The binder covers a largely nonpolar patch on a winged helix DNA-binding domain protein from Pseudomonadota. Two helical stretches and the short loop between them form this surface, with arginines at either end.

Target sequence: MPQKSRQSRPSGSEAASDASPETTHLTPVTAQLCFTLYSSSLTMTKAFKPLLNEIGLTYPQYLVLLALGDAGRALTVSALGEQLFLDSGTLTPLLKRMESAGLLNRCRSTVDERHVELSLTEAGQDTCRRARAVPVALGPATGCSARELSELVSALQGVRSALTRHLDAVAGD

Starting minibinder, 75 residues: SRKLVKFSISLAFLEAEKQGNKEMERELEELLEELDRAETKEEIKEVARKFIRVHMKYQGKPFKGQEMLEKFIRQ

Structure prediction before any mutation:
């Protein structure tokens, strides 16, 4: 019986306790999410690096290039930072290097001269077209279908939005 | 390669679904079936060329990432 014998008991007898309601295991699941996001981001960046090196981009430069290319118009530094979840302290040196490389222009806004606007040069647009191939080339390497990736992106965007709202509420304290 | 072409068509299919563009969906499904039957690199390139034309026909602009397909076609 059960009651208990040797040993059993205890050490390995609890099958499926991890199947309990999610609230019972919230801390382990949240910790797994945190580490999985961290390690996936590092691994994805490493996977992108050889392909980005072929077109002369670092990963942050790649993100800026795509954001400006997708915008179809000039963006302020502030708007770009919001879109990329980057602050101006990170963006400013990055943008100066990209400007020096001839990929973008920085100009005062004609609408509000207090703001700097960013737009792609002709060379930047050409590089952006090349850069758009990189995530497509890596898609098969994820082992996921396009639909599975789309669903994953939607789920992660939802989590990020909720955490952003949480951070905004906490900062108001 | 075949995986690259298949993934590219699948991305465009998802776009067509979001737009409700049933005609585009149907043509892309036909390309996926043609790709499954393709046995040579040249046949796979022909599917890629057809995909580029289908995407332009329905979206009026190049597929985002099209240069990788064009590079494959030129090999």
């Amino acid at each position: 019986m059960p009651q208990k014998s040797r040993q059993s008991r205890p050490s390995g007898s609890e099958a499926a306790s991890d199947a309990s309601p999610e609230t019972t295991h919230l801390t382990p699941v949240t910790a797994q999410l945190c580490f999985t996001l961290y390690s996936s981001s590092l691994t994805m960046t490493k996977a992108f690096k050889p392909l980005l090196n072929e077109i002369g981009l670092t990963y942050p430069q790649y993100l800026v290039l795509l954001a400006l290319g997708d915008a179809g118009r000039a963006l302020t530094v502030s708007a770009l930072g919001e879109q990329l979840f980057l602050d101006s302290g990170t963006l400013t040196p990055l943008l100066k290097r990209m400007e020096s490389a001839g990929l973008l222009n920085r100009c005062r806004s004609t609408v509000d001269e207090r703001h700097v606007e960013l737009s792609l040069t002709e060379a930047g647009q050409d590089t952006c077209r090349r850069a758009r191939a990189v995530p497509v080339a890596l898609g098969p390497a994820t082992g996921c279908s396009a639909r599975e990736l789309s669903e994953l992106v939607s789920a992660l965007q939802g989590v990020r939005s909720a955490l952003t709202r949480h951070l905004d509420a906490v900062a108001g304290d | 390669s075949r995986k690259l072409v298949k993934f590219s068509i699948s991305l465009a299919f998802l776009e067509a679904e979001k737009q409700g563009n049933k005609e585009m969906e149907r043509e892309l499904e036909e390309l996926l079936e043609e790709l499954d039957r393709a046995e040579t690199k040249e046949e796979i390139k022909e599917v890629a060329r057809k995909f580029i034309r289908v995407h332009m026909k329905y979206q009026g602009k190049p597929f985002k990432g099209q240069e990788m397909l064009e590079k494959f076609i030129r090999q």

All structures and changes in binding are computed predictions, unconfirmed by measurement. Each mutant is made from, and compared with, the template, meaning the best design up to that point. Swaps are always in the binder.

The first mutant, E17->Y, replaces a helix 1 glutamate that forms a salt bridge with target R147. Relative to the template, the swap seems to disfavor complex formation. The mutant cannot be placed reliably on the target, so its contacts are unknown, but the loss of the charge pair is a likely cause.

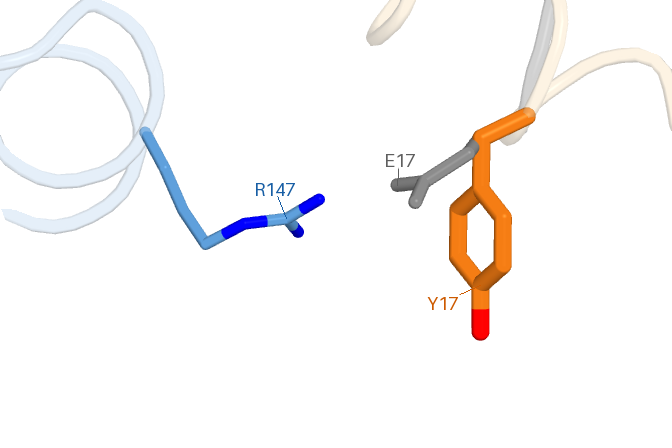
E17->Y is overlaid on the template's pose near target R147, with the old side chain gray, the new one orange and the target blue. The close-ups each come from a single predicted structure, whose polar contacts are dashed; the text follows the consensus of the predictions, so the two can differ.

G65->W alters a loop glycine that lies just within reach of target R132, A133 and V136. Modeling suggests that the binder loses affinity. No dependable bound structure emerges; the indole may be too bulky here, or the loop may need the flexibility of glycine.

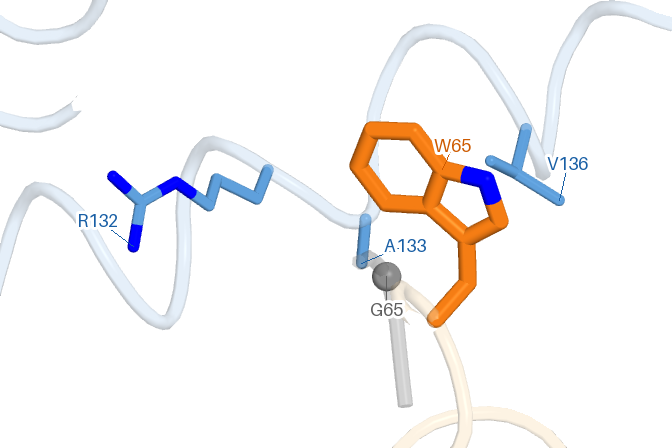
G65->W is shown with target R132, A133 and V136.

F13->M changes a helix 1 phenylalanine that grazes target R147. With this swap in place, the binder is predicted to underperform the template. Its position on the target becomes uncertain, which so marginal an original contact does not explain.

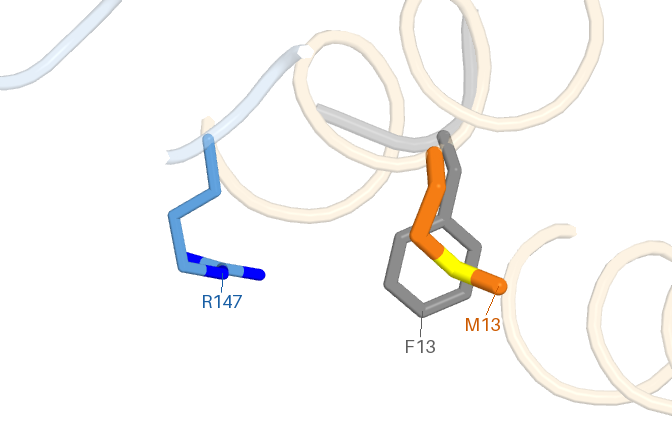
F13->M is shown beside target R147.

F63->K replaces a loop phenylalanine resting against target V136. Compared with the template, the mutant seems less inclined to form the complex. The model settles on no clear binding mode, but a charged lysine is plausibly a poor substitute for an aromatic ring next to valine.

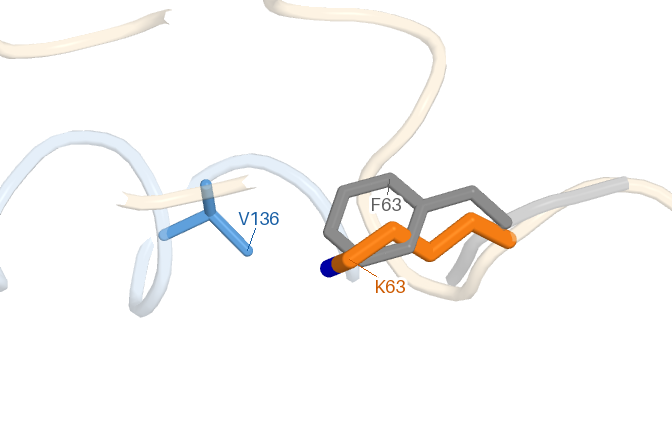
F63->K is overlaid on the template's pose beside target V136.

K64->D reverses the charge of a loop lysine that forms a salt bridge with target D70 while lying against the positively charged target R132. Modeling suggests that the binder gains affinity, and this mutant becomes the template. D64 gives up the salt bridge but stays against R132, and binder L11 picks up a contact with target V136. Relief of the repulsion, perhaps helped by the added packing, appears to outweigh the lost pair.

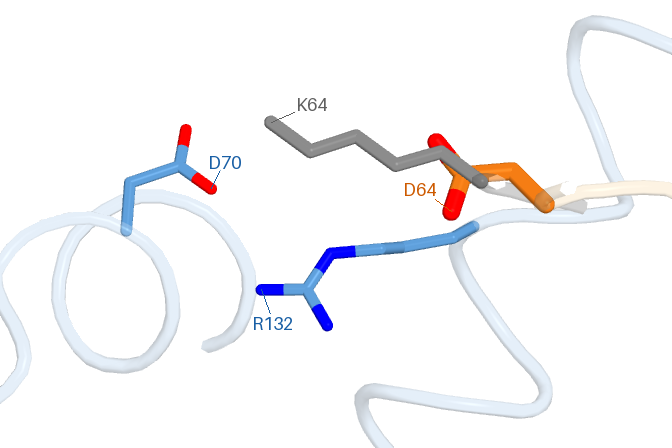
K64->D is shown with target D70 and R132.

L11->E alters the helix 1 leucine that now touches both V136 and A146 of the target. With glutamate in place, the binder is expected to fall far short of the template. No trustworthy pose is obtained. Burying a carboxylate between two nonpolar side chains would strip it of water without supplying a partner, which probably accounts for the loss.

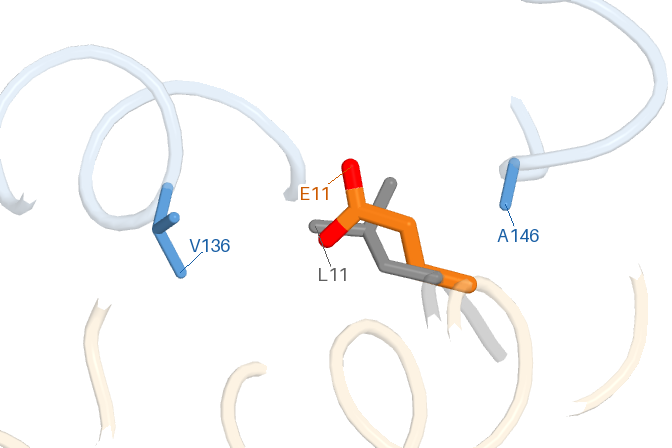
L11->E is shown with target V136 and A146.

S10->E lengthens a helix 1 serine that only brushes target A146. Relative to the template, the swap seems to favor complex formation, and it is carried forward. E10 forms a hydrogen bond to the backbone of A146. Amide groups at the start of a helix often lack partners, and glutamate likely reaches one that serine cannot.

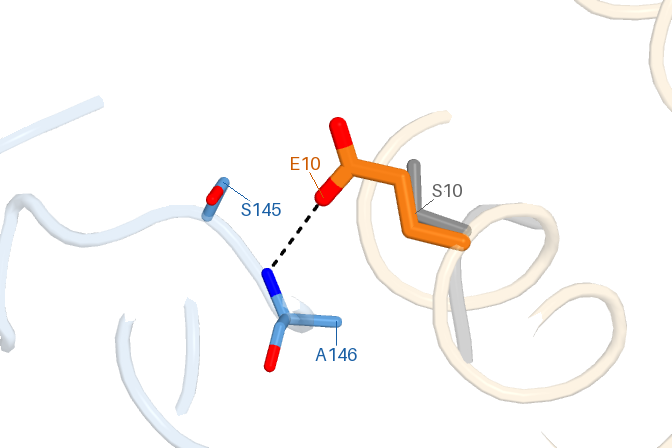
S10->E is shown with target S145 and A146.

F7->I replaces a helix 1 ring that lies across target G139, P140, A146 and L149. Modeling indicates a large loss of affinity. I7 keeps P140 and A146 but no longer packs against G139 or L149. The shorter, branched side chain presumably cannot fill the space over the target glycine as a flat ring does.

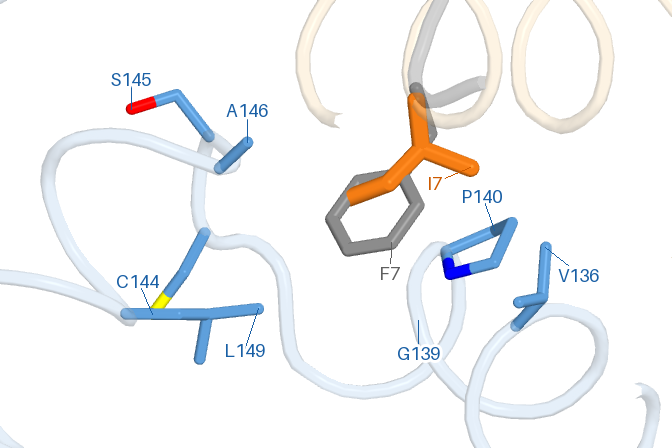
F7->I is shown among target residues including G139, P140, A146 and L149.

F13->M is next made in the template carrying D64 and E10, where F13 still makes only glancing contact with target R147. With the swap in place, the binder roughly matches the template in predicted binding. M13 touches R147 just as lightly, and F13 is retained. The contrast with the earlier result suggests that the cost of this swap depends on the rest of the interface.

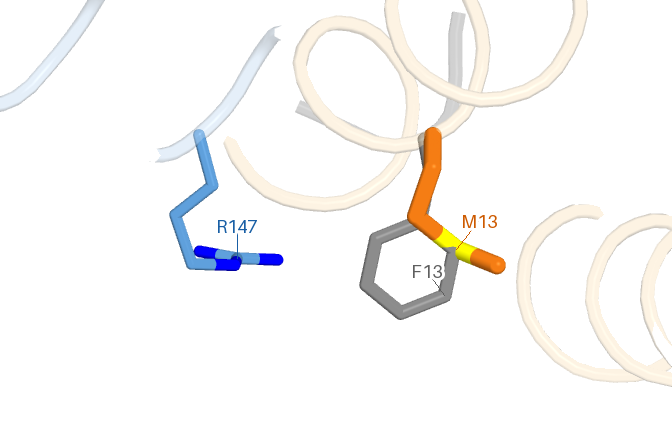
F13->M is shown with target R147.

G65->M adds a side chain to the loop glycine, which in this template skims target A133 and V136. The swap seems to disfavor complex formation strongly. M65 packs against target A133, V136 and A137, but binder M68 loses its hold on the first two. The new side chain appears to compete for an occupied surface. Taken with the tryptophan mutant, this suggests that the position has little room or needs a glycine backbone.

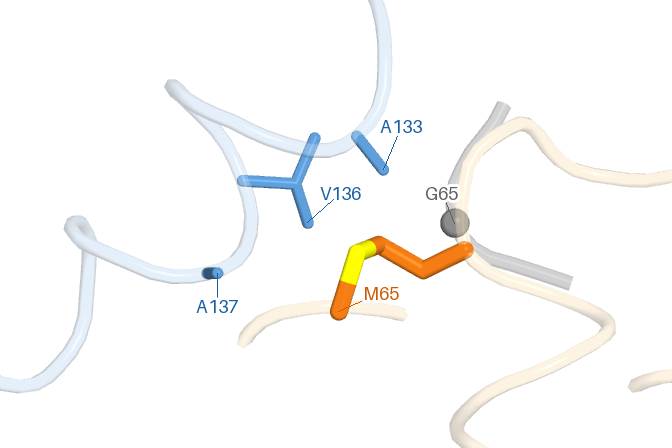
G65->M is shown with target A133, V136 and A137.

M68->L changes the helix 4 methionine that covers target A133, V136 and A137. Modeling suggests a gain in affinity, and the mutant becomes the new template. L68 touches the same three residues, so the contacts alone do not explain the gain. Leucine may fit more snugly or, being less flexible, give up less freedom on binding.

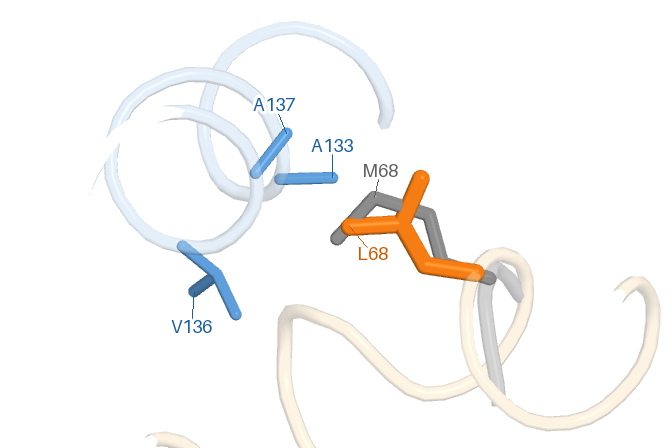
M68->L is shown with target A133, V136 and A137.

E10->Q removes the charge from the glutamate that now leans on target S145 and hydrogen-bonds to the backbone of target A146. With glutamine in place, the binder is predicted to perform about as well as the template. Q10 preserves both interactions, implying that reach and hydrogen bonding matter more here than charge. The template keeps E10.

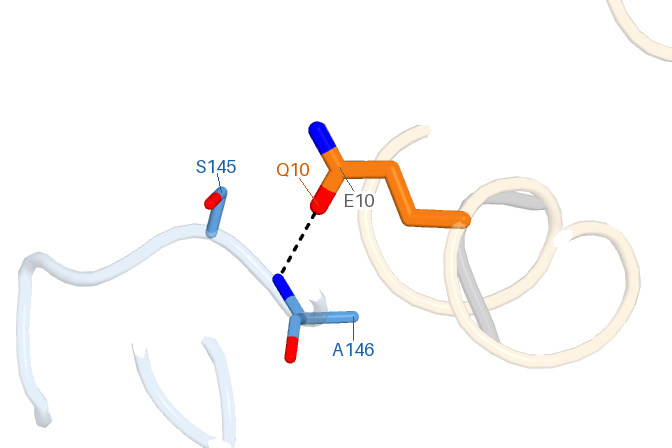
E10->Q is shown with target S145 and A146.

F7->W enlarges the ring seated on target G139, P140, A146 and L149. Relative to the template, this seems to disfavor complex formation. W7 keeps all of these contacts and adds target S145, but binder L11 loses its packing against target V136. The larger ring may prop the helix away from the surface; with the isoleucine result, this points to a site sized for phenylalanine.

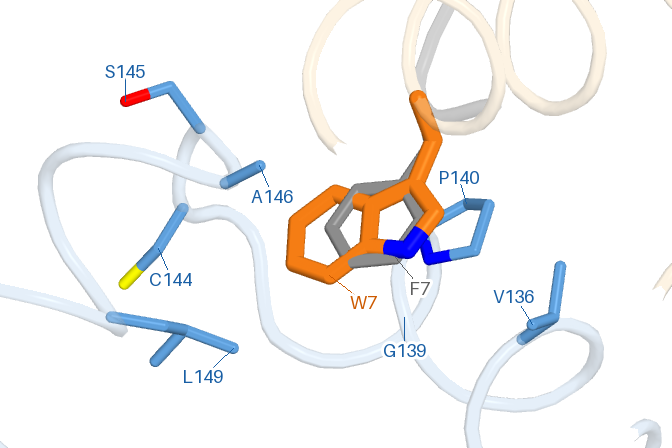
F7->W is shown among target residues including G139, P140, S145, A146 and L149.

L4->M replaces a helix 1 leucine that, in the current template, only lightly touches target V136 and P140. Modeling suggests that the binder loses affinity. M4 retains just a faint contact with P140. So small a change is an incomplete explanation, and leucine may also help to support the binder's own fold.

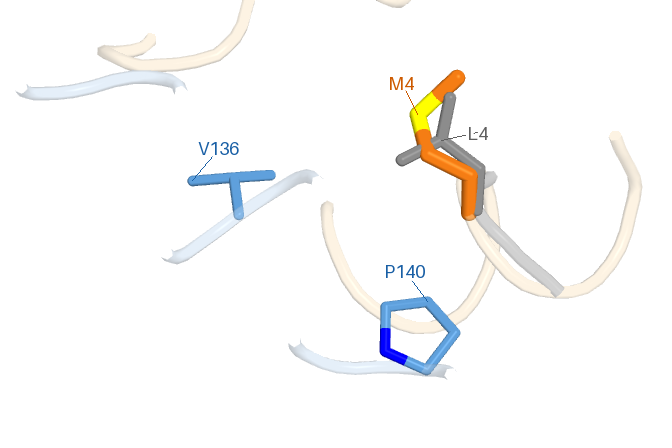
L4->M is shown with target V136 and P140.

L14->R alters a helix 1 leucine packed against target A146 and R147. With arginine in place, the binder is predicted to underperform the template by a wide margin. R14 keeps both contacts and also touches and hydrogen-bonds to target S150, but it brings a positive charge close to R147, and binder F63 loses its contact with target V136. Repulsion, along with the loss of leucine's compact nonpolar shape, probably outweighs the new bond.

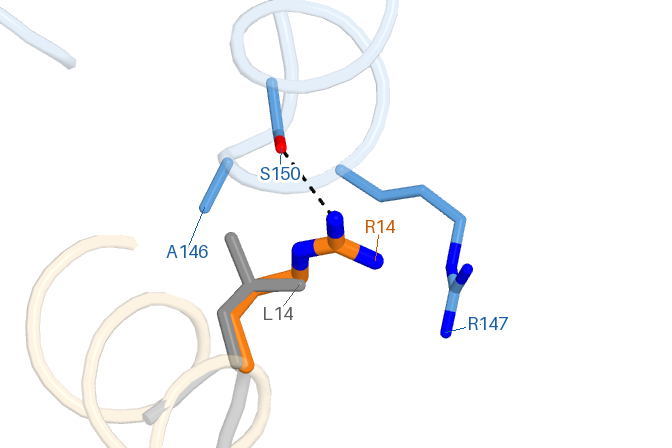
L14->R is shown with target A146, R147 and S150.

S8->T adds a methyl group to a helix 1 serine at the edge of contact with target V136. The swap seems to leave complex formation essentially unaffected, and it is not adopted. T8 remains just as peripheral. Binder F63 again loses its packing against V136, which suggests that this contact alone is not decisive.

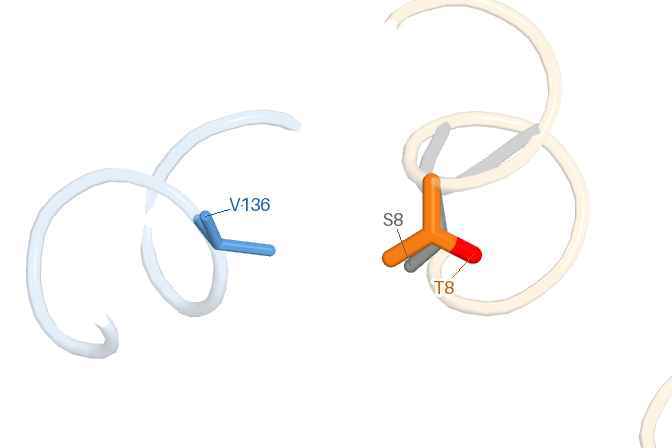
S8->T is shown beside target V136.

L14->Y puts an aromatic ring in place of the leucine lying on target A146 and R147. Modeling suggests a steep drop in affinity. Y14 rests on target S150 instead of either original partner, and a new contact between binder E10 and target A146 does not compensate. Like arginine, tyrosine appears too large to reproduce the fit of leucine.

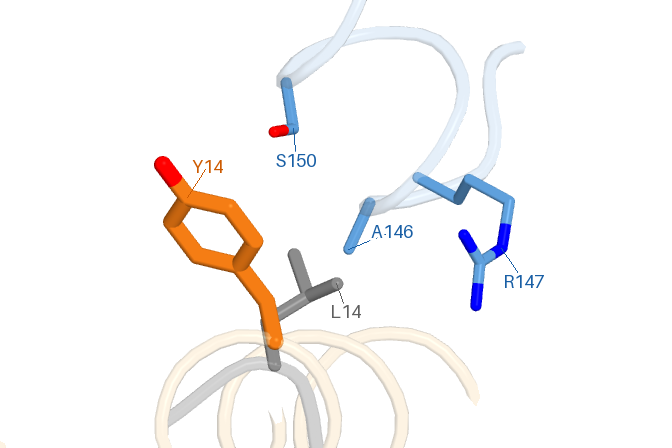
L14->Y is shown with target A146, R147 and S150.

The best design of the series carries K64->D, S10->E and M68->L. It is predicted to bind far better than the starting design, and its interface is modeled with confidence.

Final sequence: SRKLVKFSIELAFLEAEKQGNKEMERELEELLEELDRAETKEEIKEVARKFIRVHMKYQGKPFDGQELLEKFIRQ

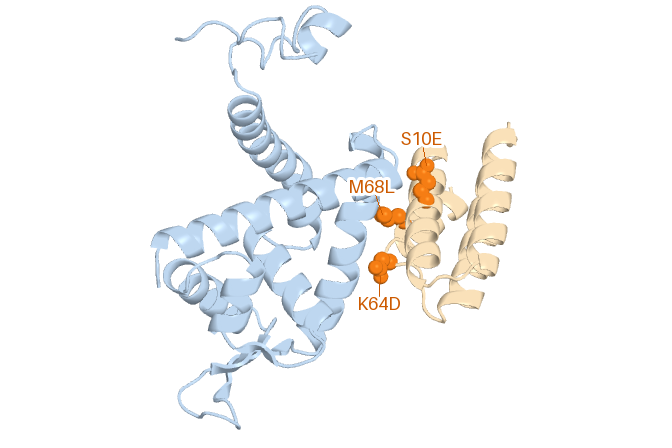
The final complex is shown with the target pale blue, the binder pale orange and the side chains that differ from the start as orange spheres.

Against this target, the predictions favor a closely fitted nonpolar face on binder helix 1: phenylalanine at position 7 over target G139, P140, A146 and L149, leucine at 11 against target V136 and A146, and leucine at 14 against target A146 and R147. On helix 4, leucine is preferred to methionine at 68 for covering target A133, V136 and A137. Binder L4 and F63 are also best kept, although their contacts explain their value less clearly, and position 65 fares best as glycine.

Around this core, the predictions favor glutamate or glutamine at binder position 10 to reach the backbone of target A146, glutamate at 17 to pair with target R147, and aspartate over lysine at 64 beside target R132. Position 8 tolerates threonine, while position 13 tolerates methionine only in the improved background. The models disfavor positive charge next to the target's arginines, charge at nonpolar contacts, a smaller or larger side chain at position 7, and added bulk at 14 or 65, where new contacts come at the expense of existing ones.